Mutational analysis of a nanobody designed against a bacterial MIP18 family-like protein

The starting design is a nanobody of 120 residues, modelled against a bacterial MIP18 family-like domain-containing protein, where it lies across a helix and the neighboring strand. Residues are numbered sequentially along each chain, not by an antibody scheme. No assay stands behind what follows: the structures are predicted, and each outcome is a computed judgment of the interface.

Target sequence: MRDAFRSVYDPEFGVSVEDLGLIYDIRVDSGGRAMIEMTLTSMYCPAGEVILAGVQAAARAVPGVTDVEVSLVWTPAWTPDRLSAEARRQLGWGGTSLQG

Starting nanobody sequence: EVQLVESGGGLVQAGGSLRLSCAASGFTFSILLTTWYRQAPGKEREWVAAIDKYGGTTYADSVKGRFTISRDNSKNTVYLQMNSLKPEDTAVYYCNVFLRLSRITWRDYWGQGTQVTVSS

Structure prediction before any mutation:
């Protein structure tokens, strides 16, 4: 399932939600409900709803998934430390301020 | 409680048209995405078309140019206009809505399905 989120992009960054480290937890219950805990780069992310819809669509496409629930969490706050090595190279994070 | 009511299915001859409706109620927040799926006997459920909160639409290649998805916000209803119907469009059509349940939780819901039968 986590690989499916590499196809879901944050339109502001052009980087997948997986490579941004936005997906905190993934569980699938015995009935096929995927329960996804995720965050956004800030509470005021204008692309938040687009990202949420993309996460639902990607999770729903995984074999065995019947239903999708997504929860936004703000603890722990997202920081640039969560970027994958590929995302760091792609974005050039060297002096960008942390957004909480 | 969230309720989805699908309607508009039926029997139609090849080349005919039908309009499916998916009416949603019982929620306090907004729908982010409505998707139509279909399932023919003995086949896996197939994605057909989707419309997002902002009016963006996408279609499966097999229905492009023949099917149109649209939304009436005043009625909380999404439509699937199906033109130039073919026997291979015969299936149970399901709507799926992805909506906000609370400030921090979103979940999808399925309708009960409506049968579309296209005779040759």
């Amino acid at each position: 399932m986590r690989d499916a989120f590499r196809s879901v992009y944050d339109p502001e960054f052009g980087v997948s939600v997986e490579d941004l480290g936005l997906i905190y937890d993934i569980r699938v219950d015995s009935g096929g409900r995927a329960m996804i805990e995720m965050t956004l780069t800030s509470m005021y992310c204008p692309a938040g709803e687009v990202i949420l819809a993309g996460v639902q669509a990607a999770a729903r496409a995984v074999p065995g998934v019947t239903d999708v629930e997504v929860s936004l969490v703000w603890t722990p706050a997202w920081t640039p430390d969560r970027l994958s090595a590929e995302a760091r190279r792609q974005l050039g994070w060297g002096g960008t301020s942390l957004q909480g | 409680e969230v309720q989805l009511v699908e309607s508009g299915g039926g029997l139609v001859q090849a080349g005919g048209s039908l309009r499916l409706s998916c009416a949603a109620s019982g929620f306090t927040f907004s729908i982010l995405l409505t998707t139509w799926y279909r399932q023919a006997p003995g086949k896996e459920r197939e994605w057909v078309a989707a419309i997002d909160k902002y009016g963006g639409t996408t279609y499966a290649d097999s229905v492009k140019g023949r099917f149109t998805i649209s939304r009436d916000n005043s009625k909380n209803t999404v439509y699937l206009q199906m033109n130039s119907l073919k026997p291979e469009d015969t299936a149970v059509y399901y709507c799926n809505v992805f909506l906000r349940l609370s400030r921090i939780t979103w979940r999808d819901y399925w309708g009960q399905g409506t049968q579309v039968t296209v005779s040759s």

The nanobody's CDR3 runs along the target strand, with I104, W106 and D108 forming backbone hydrogen bonds to target L72, V70 and V68, respectively. On the target helix, L32 of CDR1 rests against E49 and L52, K53 and Y54 of CDR2 make polar contacts with E49, and F98 of CDR3 covers L52, A53 and Q56. Framework W110 lies against target R60. All mutations are in the nanobody, and each mutant is made from, and compared with, the best design so far.

The first mutant changes L to F at position 32 and L to N at position 33, both in CDR1, and is strongly disfavored by the calculation. L32 had packed against target E49 and L52, while L33 only grazed Q56. No reliable pose is obtained for the mutant. The phenyl ring may fit poorly against the helix, but its effect cannot be separated from that of the asparagine.

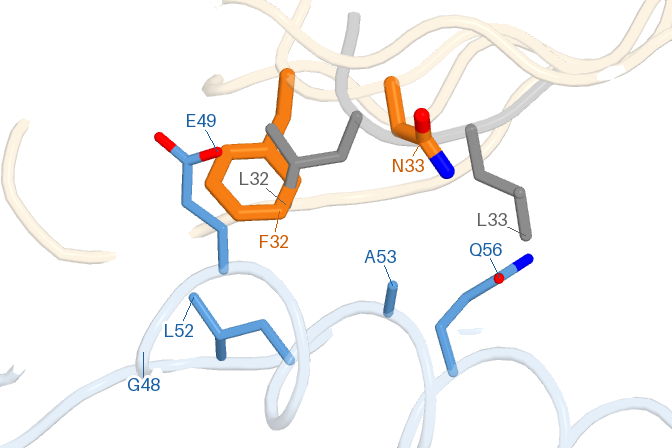
L to F at position 32 and L to N at position 33 near target E49, L52, A53 and Q56, with old side chains gray, new ones orange and target residues blue. In every panel, a dashed line is a polar contact in that particular model; the text goes by what most predictions agree on, which may be fewer bonds.

Changing D to Y at position 108 of CDR3 is also heavily disfavored. Although close to the like charge of target D67, the aspartate hydrogen-bonds to Q56 and to the backbone of V68. With tyrosine the complex cannot be modelled confidently, suggesting that a large ring is no substitute for a short polar group between helix and strand.

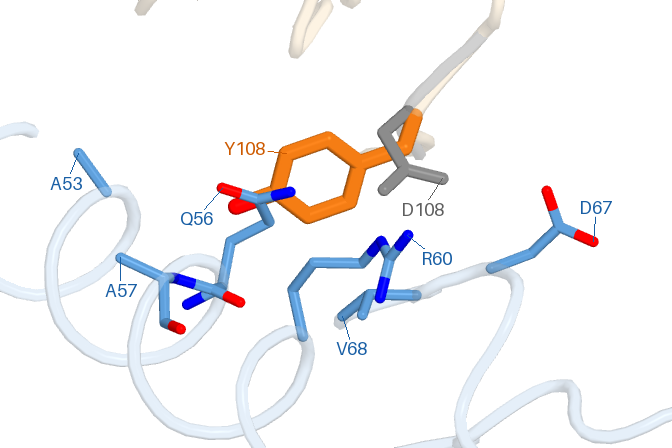
D to Y at position 108, overlaid on the earlier pose, with target Q56, R60, D67 and V68.

The calculation is indifferent to S to G at position 30 combined with K to S at position 53. Neither residue at 30 makes steady contact. At 53, a salt bridge to target E49 gives way to a hydrogen bond, and the nanobody's Y54 loses its own bond to E49. The salt bridge therefore appears dispensable, but the starting design is retained.

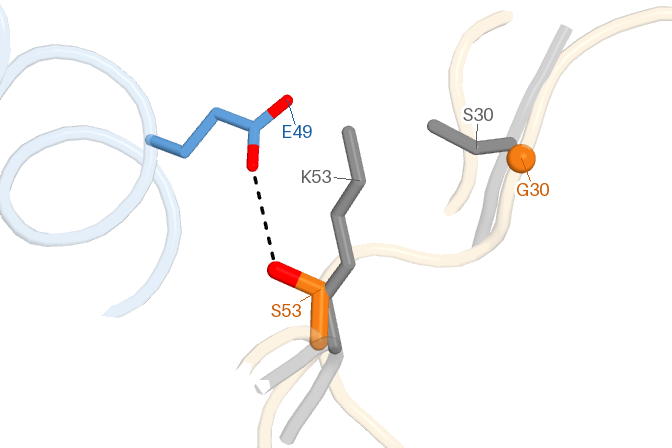
K to S at position 53 and S to G at position 30, with target E49.

I to F at position 104 of CDR3 is likewise neutral and is not kept. The backbone hydrogen bond to target L72 persists, and the ring adds packing against L72 and W74. Extra contact at this end of the strand brings no evident benefit.

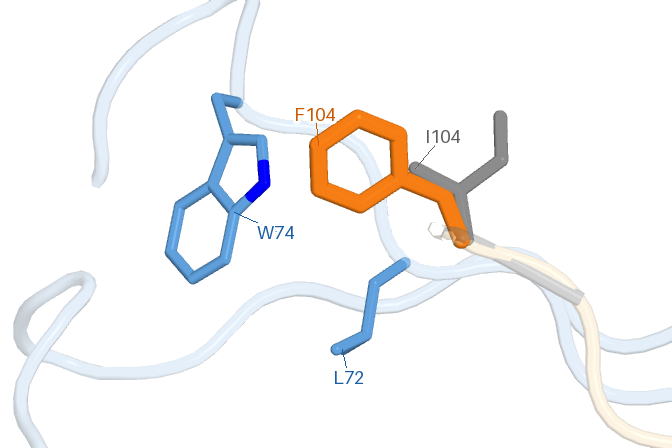
I to F at position 104, beside target L72 and W74.

I to N at position 104 together with T to I at position 105 is favored by the calculation, and this mutant becomes the best design so far. N104 keeps the backbone bond to target L72, while I105 packs on S71 as well as the E69 that threonine touched. Isoleucine suits an extended strand and offers more nonpolar surface, a plausible source of the gain, though neither mutation is tested alone.

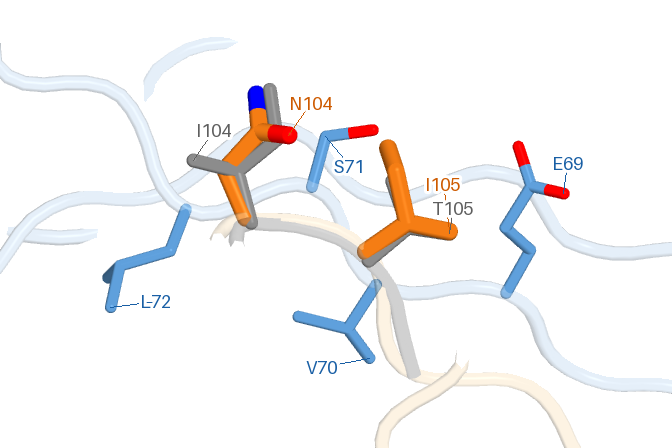
T to I at position 105 and I to N at position 104, along target E69, V70, S71 and L72.

The next mutant, L to D at position 33 with N to G at position 104, is strongly disfavored. L33 had only brushed target Q56, N104 had paired with the backbone of L72, and no dependable pose remains. Glycine could loosen that pairing, or aspartate could be costly to bury near the helix.

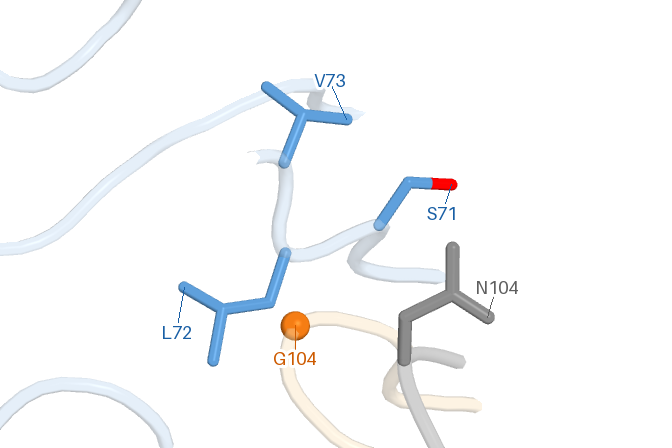
N to G at position 104, overlaid on the earlier pose, with target S71, L72 and V73.

F to Y at position 98 of CDR3 is disfavored by a wide margin. The phenylalanine sits among target L52, A53, Q56 and V70, and adding just a hydroxyl leaves the complex without a trustworthy model. This largely nonpolar site probably offers the hydroxyl neither room nor a suitable partner.

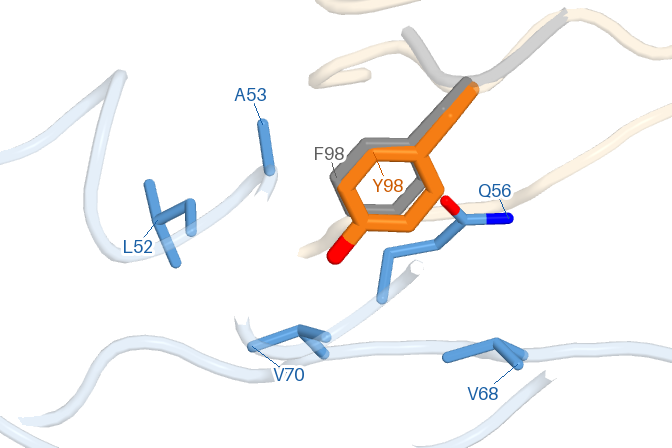
F to Y at position 98, overlaid on the earlier pose, among target L52, A53, Q56, V68 and V70.

The calculation also strongly disfavors L to H at position 32. Leucine here packs on target E49, L52 and A53, whereas histidine yields no credible pose. Taken with the earlier phenylalanine, this suggests that flat rings fit this part of the helix less well than a branched aliphatic side chain.

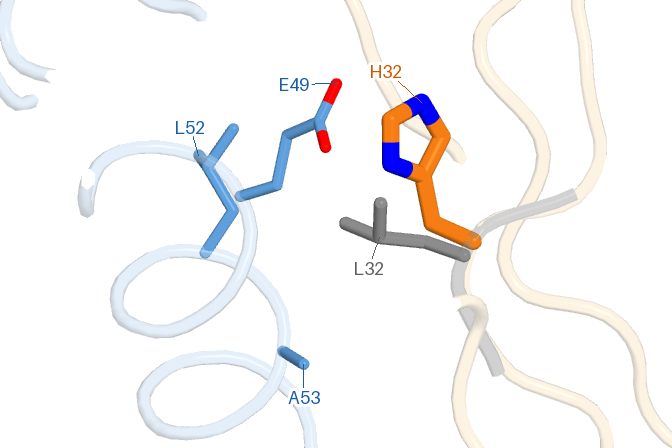
L to H at position 32, against target E49, L52 and A53.

Pairing L to T at position 33 with Y to W at position 54 is favored, and both mutations are carried forward. Residue 33 stays at the margin, now grazing target A53 instead of Q56. In CDR2, tryptophan trades the tyrosine's hydrogen bond to E49 for packing on E49 and V50. Either the broader ring or the smaller residue at 33 could account for the improvement.

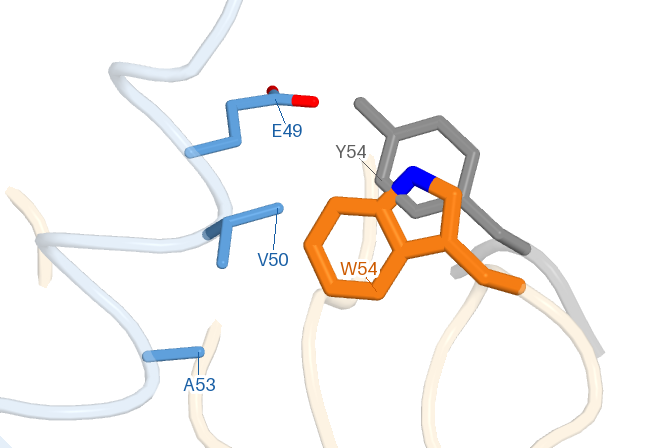
Y to W at position 54, with target E49, V50 and A53.

L to I at position 101 of CDR3 leaves the calculation essentially unchanged. Neither isomer has lasting contact with the target, and leucine stays.

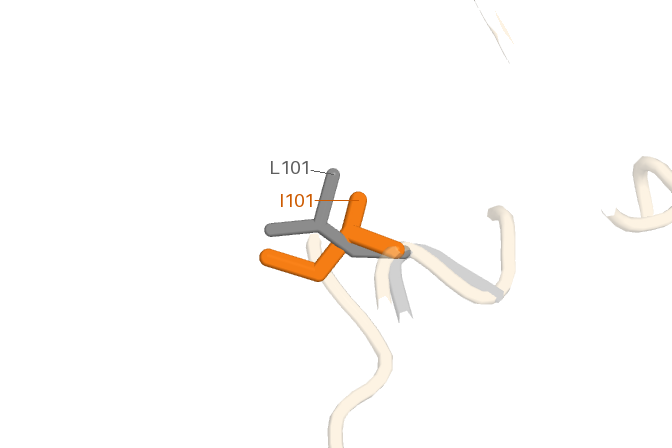
L to I at position 101, with no target residue close enough to be drawn.

N to L at position 96, at the base of CDR3, is favored by the calculation and joins the best design so far. Asparagine scarcely reached target Q56, but leucine packs on R60, presumably along the aliphatic part of the arginine. The nanobody's D108 also gains packing on Q56, and two like-charge approaches disappear, nanobody R45 with target R60 and nanobody D108 with target D67. Better packing and less repulsion may both contribute.

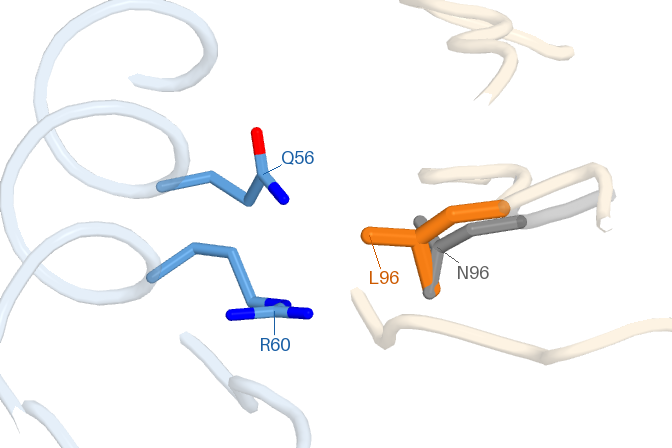
N to L at position 96, beside target Q56 and R60.

F to Y at position 29 of CDR1, combined with L to I at position 101, is neither favored nor disfavored. Neither position engages the target steadily before or after, and the pair is not adopted.

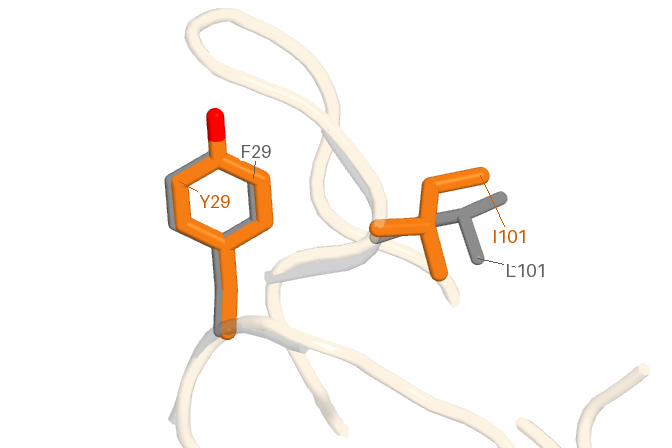
F to Y at position 29 and L to I at position 101, with no target residue near enough to appear.

W to L at position 54 with W to E at position 106 is sharply disfavored. W54 had covered target E49 and V50, and W106 of CDR3 had packed on L52 and L72 while pairing with the backbone of V70. The mutant cannot be placed with confidence. A charge between two target leucines is a likely liability, although both tryptophans are lost at once.

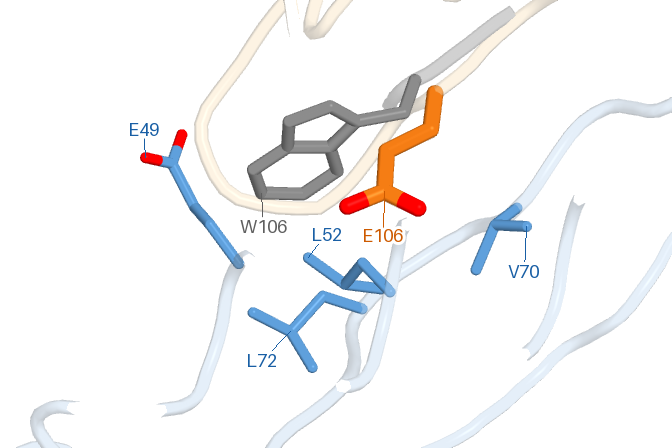
W to E at position 106, overlaid on the earlier pose, with target E49, L52, V70 and L72.

L to I at position 101, now alone in the design carrying L96, is again neutral. The position still makes no stable contact, and the mutation is left out.

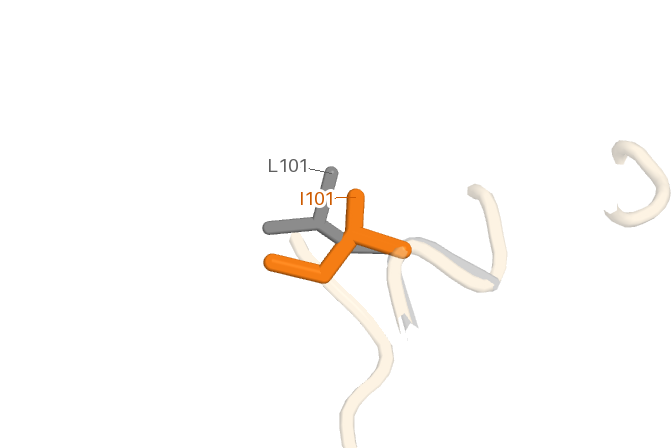
L to I at position 101, with no target residue within drawing range.

The calculation strongly disfavors S to T at position 30 together with R to V at position 107. S30 had only a glancing contact with target E49, which threonine lacks. R107 of CDR3, despite lying near target R33, formed a salt bridge with E69; valine still packs there but cannot pair with the charge. Losing that bridge is the likelier cause, and new packing by nanobody F98 and N104 does not compensate.

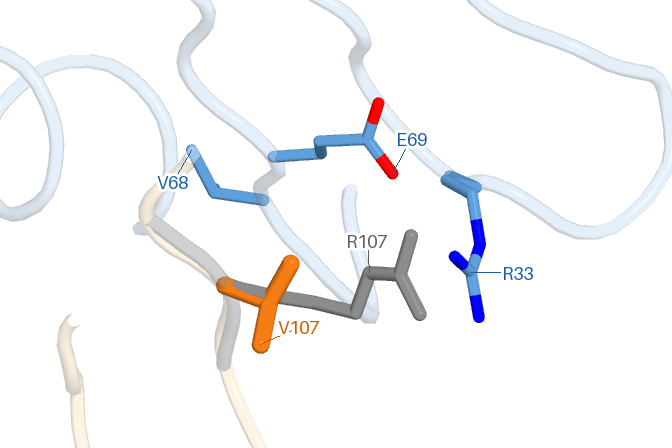
R to V at position 107, with target R33, V68 and E69.

S to G at position 30 with W to V at position 54 makes little difference to the calculation and is not retained. Both positions lose steady contact, including the tryptophan's packing on target E49 and V50. That packing thus seems dispensable, which cautions against crediting W54 for the earlier gain and points to E106 as the more probable problem in the mutant lacking both tryptophans.

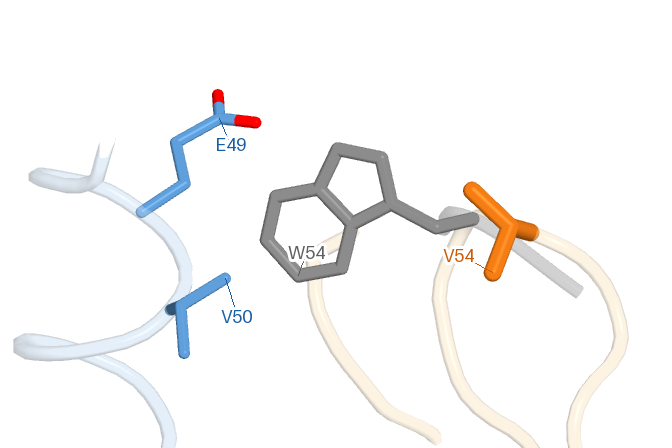
W to V at position 54, near target E49 and V50.

D to T at position 108 is heavily disfavored. Threonine preserves the hydrogen bonds to the backbone of target V68, but loses the hydrogen bond to Q56 and the packing on D67, and nanobody R45 again approaches target R60. As with tyrosine, the result suggests a specific need for the carboxylate, which links the target's helix to its strand.

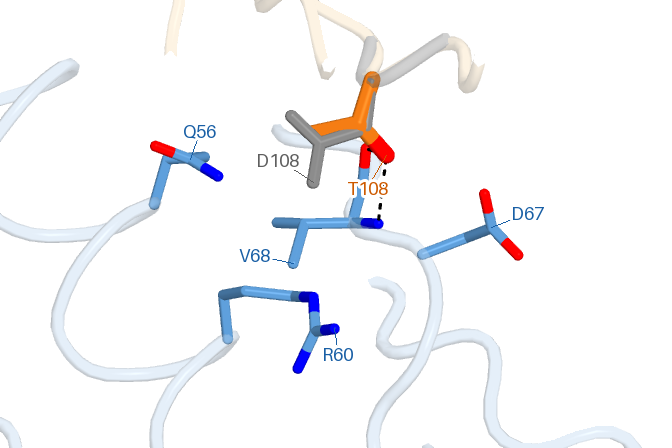
D to T at position 108, among target Q56, R60, D67 and V68.

L to M at position 32 with W to I at position 106 is strongly disfavored by the calculation. Methionine packs on target E49 as leucine did. Isoleucine keeps the backbone bond to V70 and packs on L52 and V70, but no longer reaches L72. Nanobody I105 and W110 lose their packing on target E69 and R60, and new contacts, including a salt bridge from nanobody R100 to target E49, do not make up the deficit. The smaller side chain at 106 may unsettle the interface, though methionine could share responsibility.

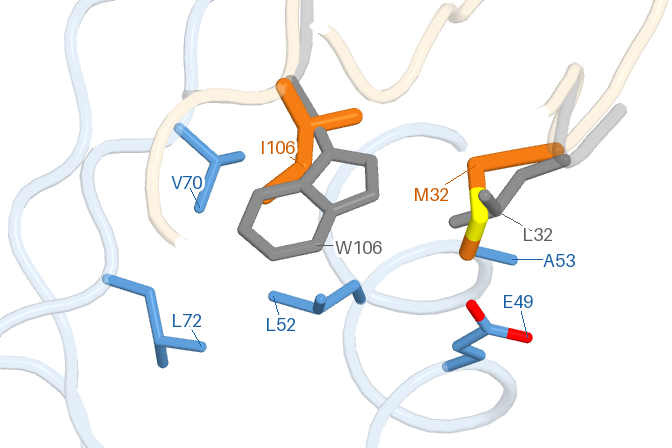
W to I at position 106 and L to M at position 32, with target E49, L52, V70 and L72.

The best design overall is the one obtained with N to L at position 96, which also carries T33, W54, N104 and I105. The calculation favors it greatly over the starting design, and its interface is predicted with confidence.

Final nanobody sequence: EVQLVESGGGLVQAGGSLRLSCAASGFTFSILTTTWYRQAPGKEREWVAAIDKWGGTTYADSVKGRFTISRDNSKNTVYLQMNSLKPEDTAVYYCLVFLRLSRNIWRDYWGQGTQVTVSS

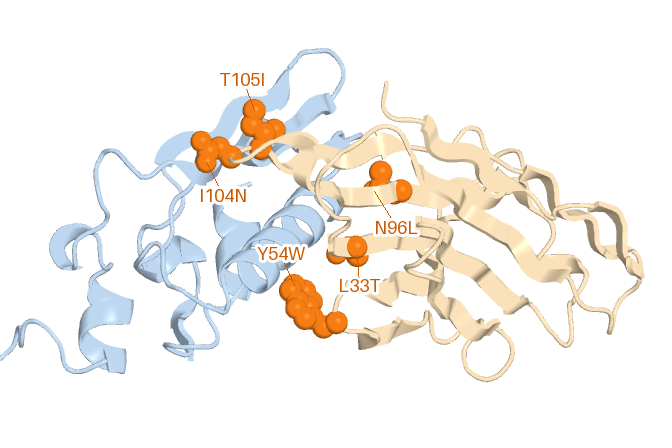
The final complex, with the target pale blue, the nanobody pale orange and side chains that differ from the start as orange spheres.

Against this target, the predictions favor a CDR3 that pairs through its backbone with V68, V70 and L72 while filling the nonpolar surface between strand and helix. In the nanobody, this means phenylalanine at 98, leucine at 32, leucine at 96 against target R60, and probably tryptophan at 106 and isoleucine at 105. The preferred polar partners are aspartate at 108 for target Q56 and, less certainly, arginine at 107 for target E69. Positions 29, 30, 53, 54 and 101 appear tolerant, and 104 accepts both polar and nonpolar side chains. The calculation argues against a hydroxyl on the ring at 98, a ring at 32 and tyrosine or threonine at 108, and, on the evidence of paired mutations only, against a charged or smaller residue at 106 and asparagine or aspartate at 33.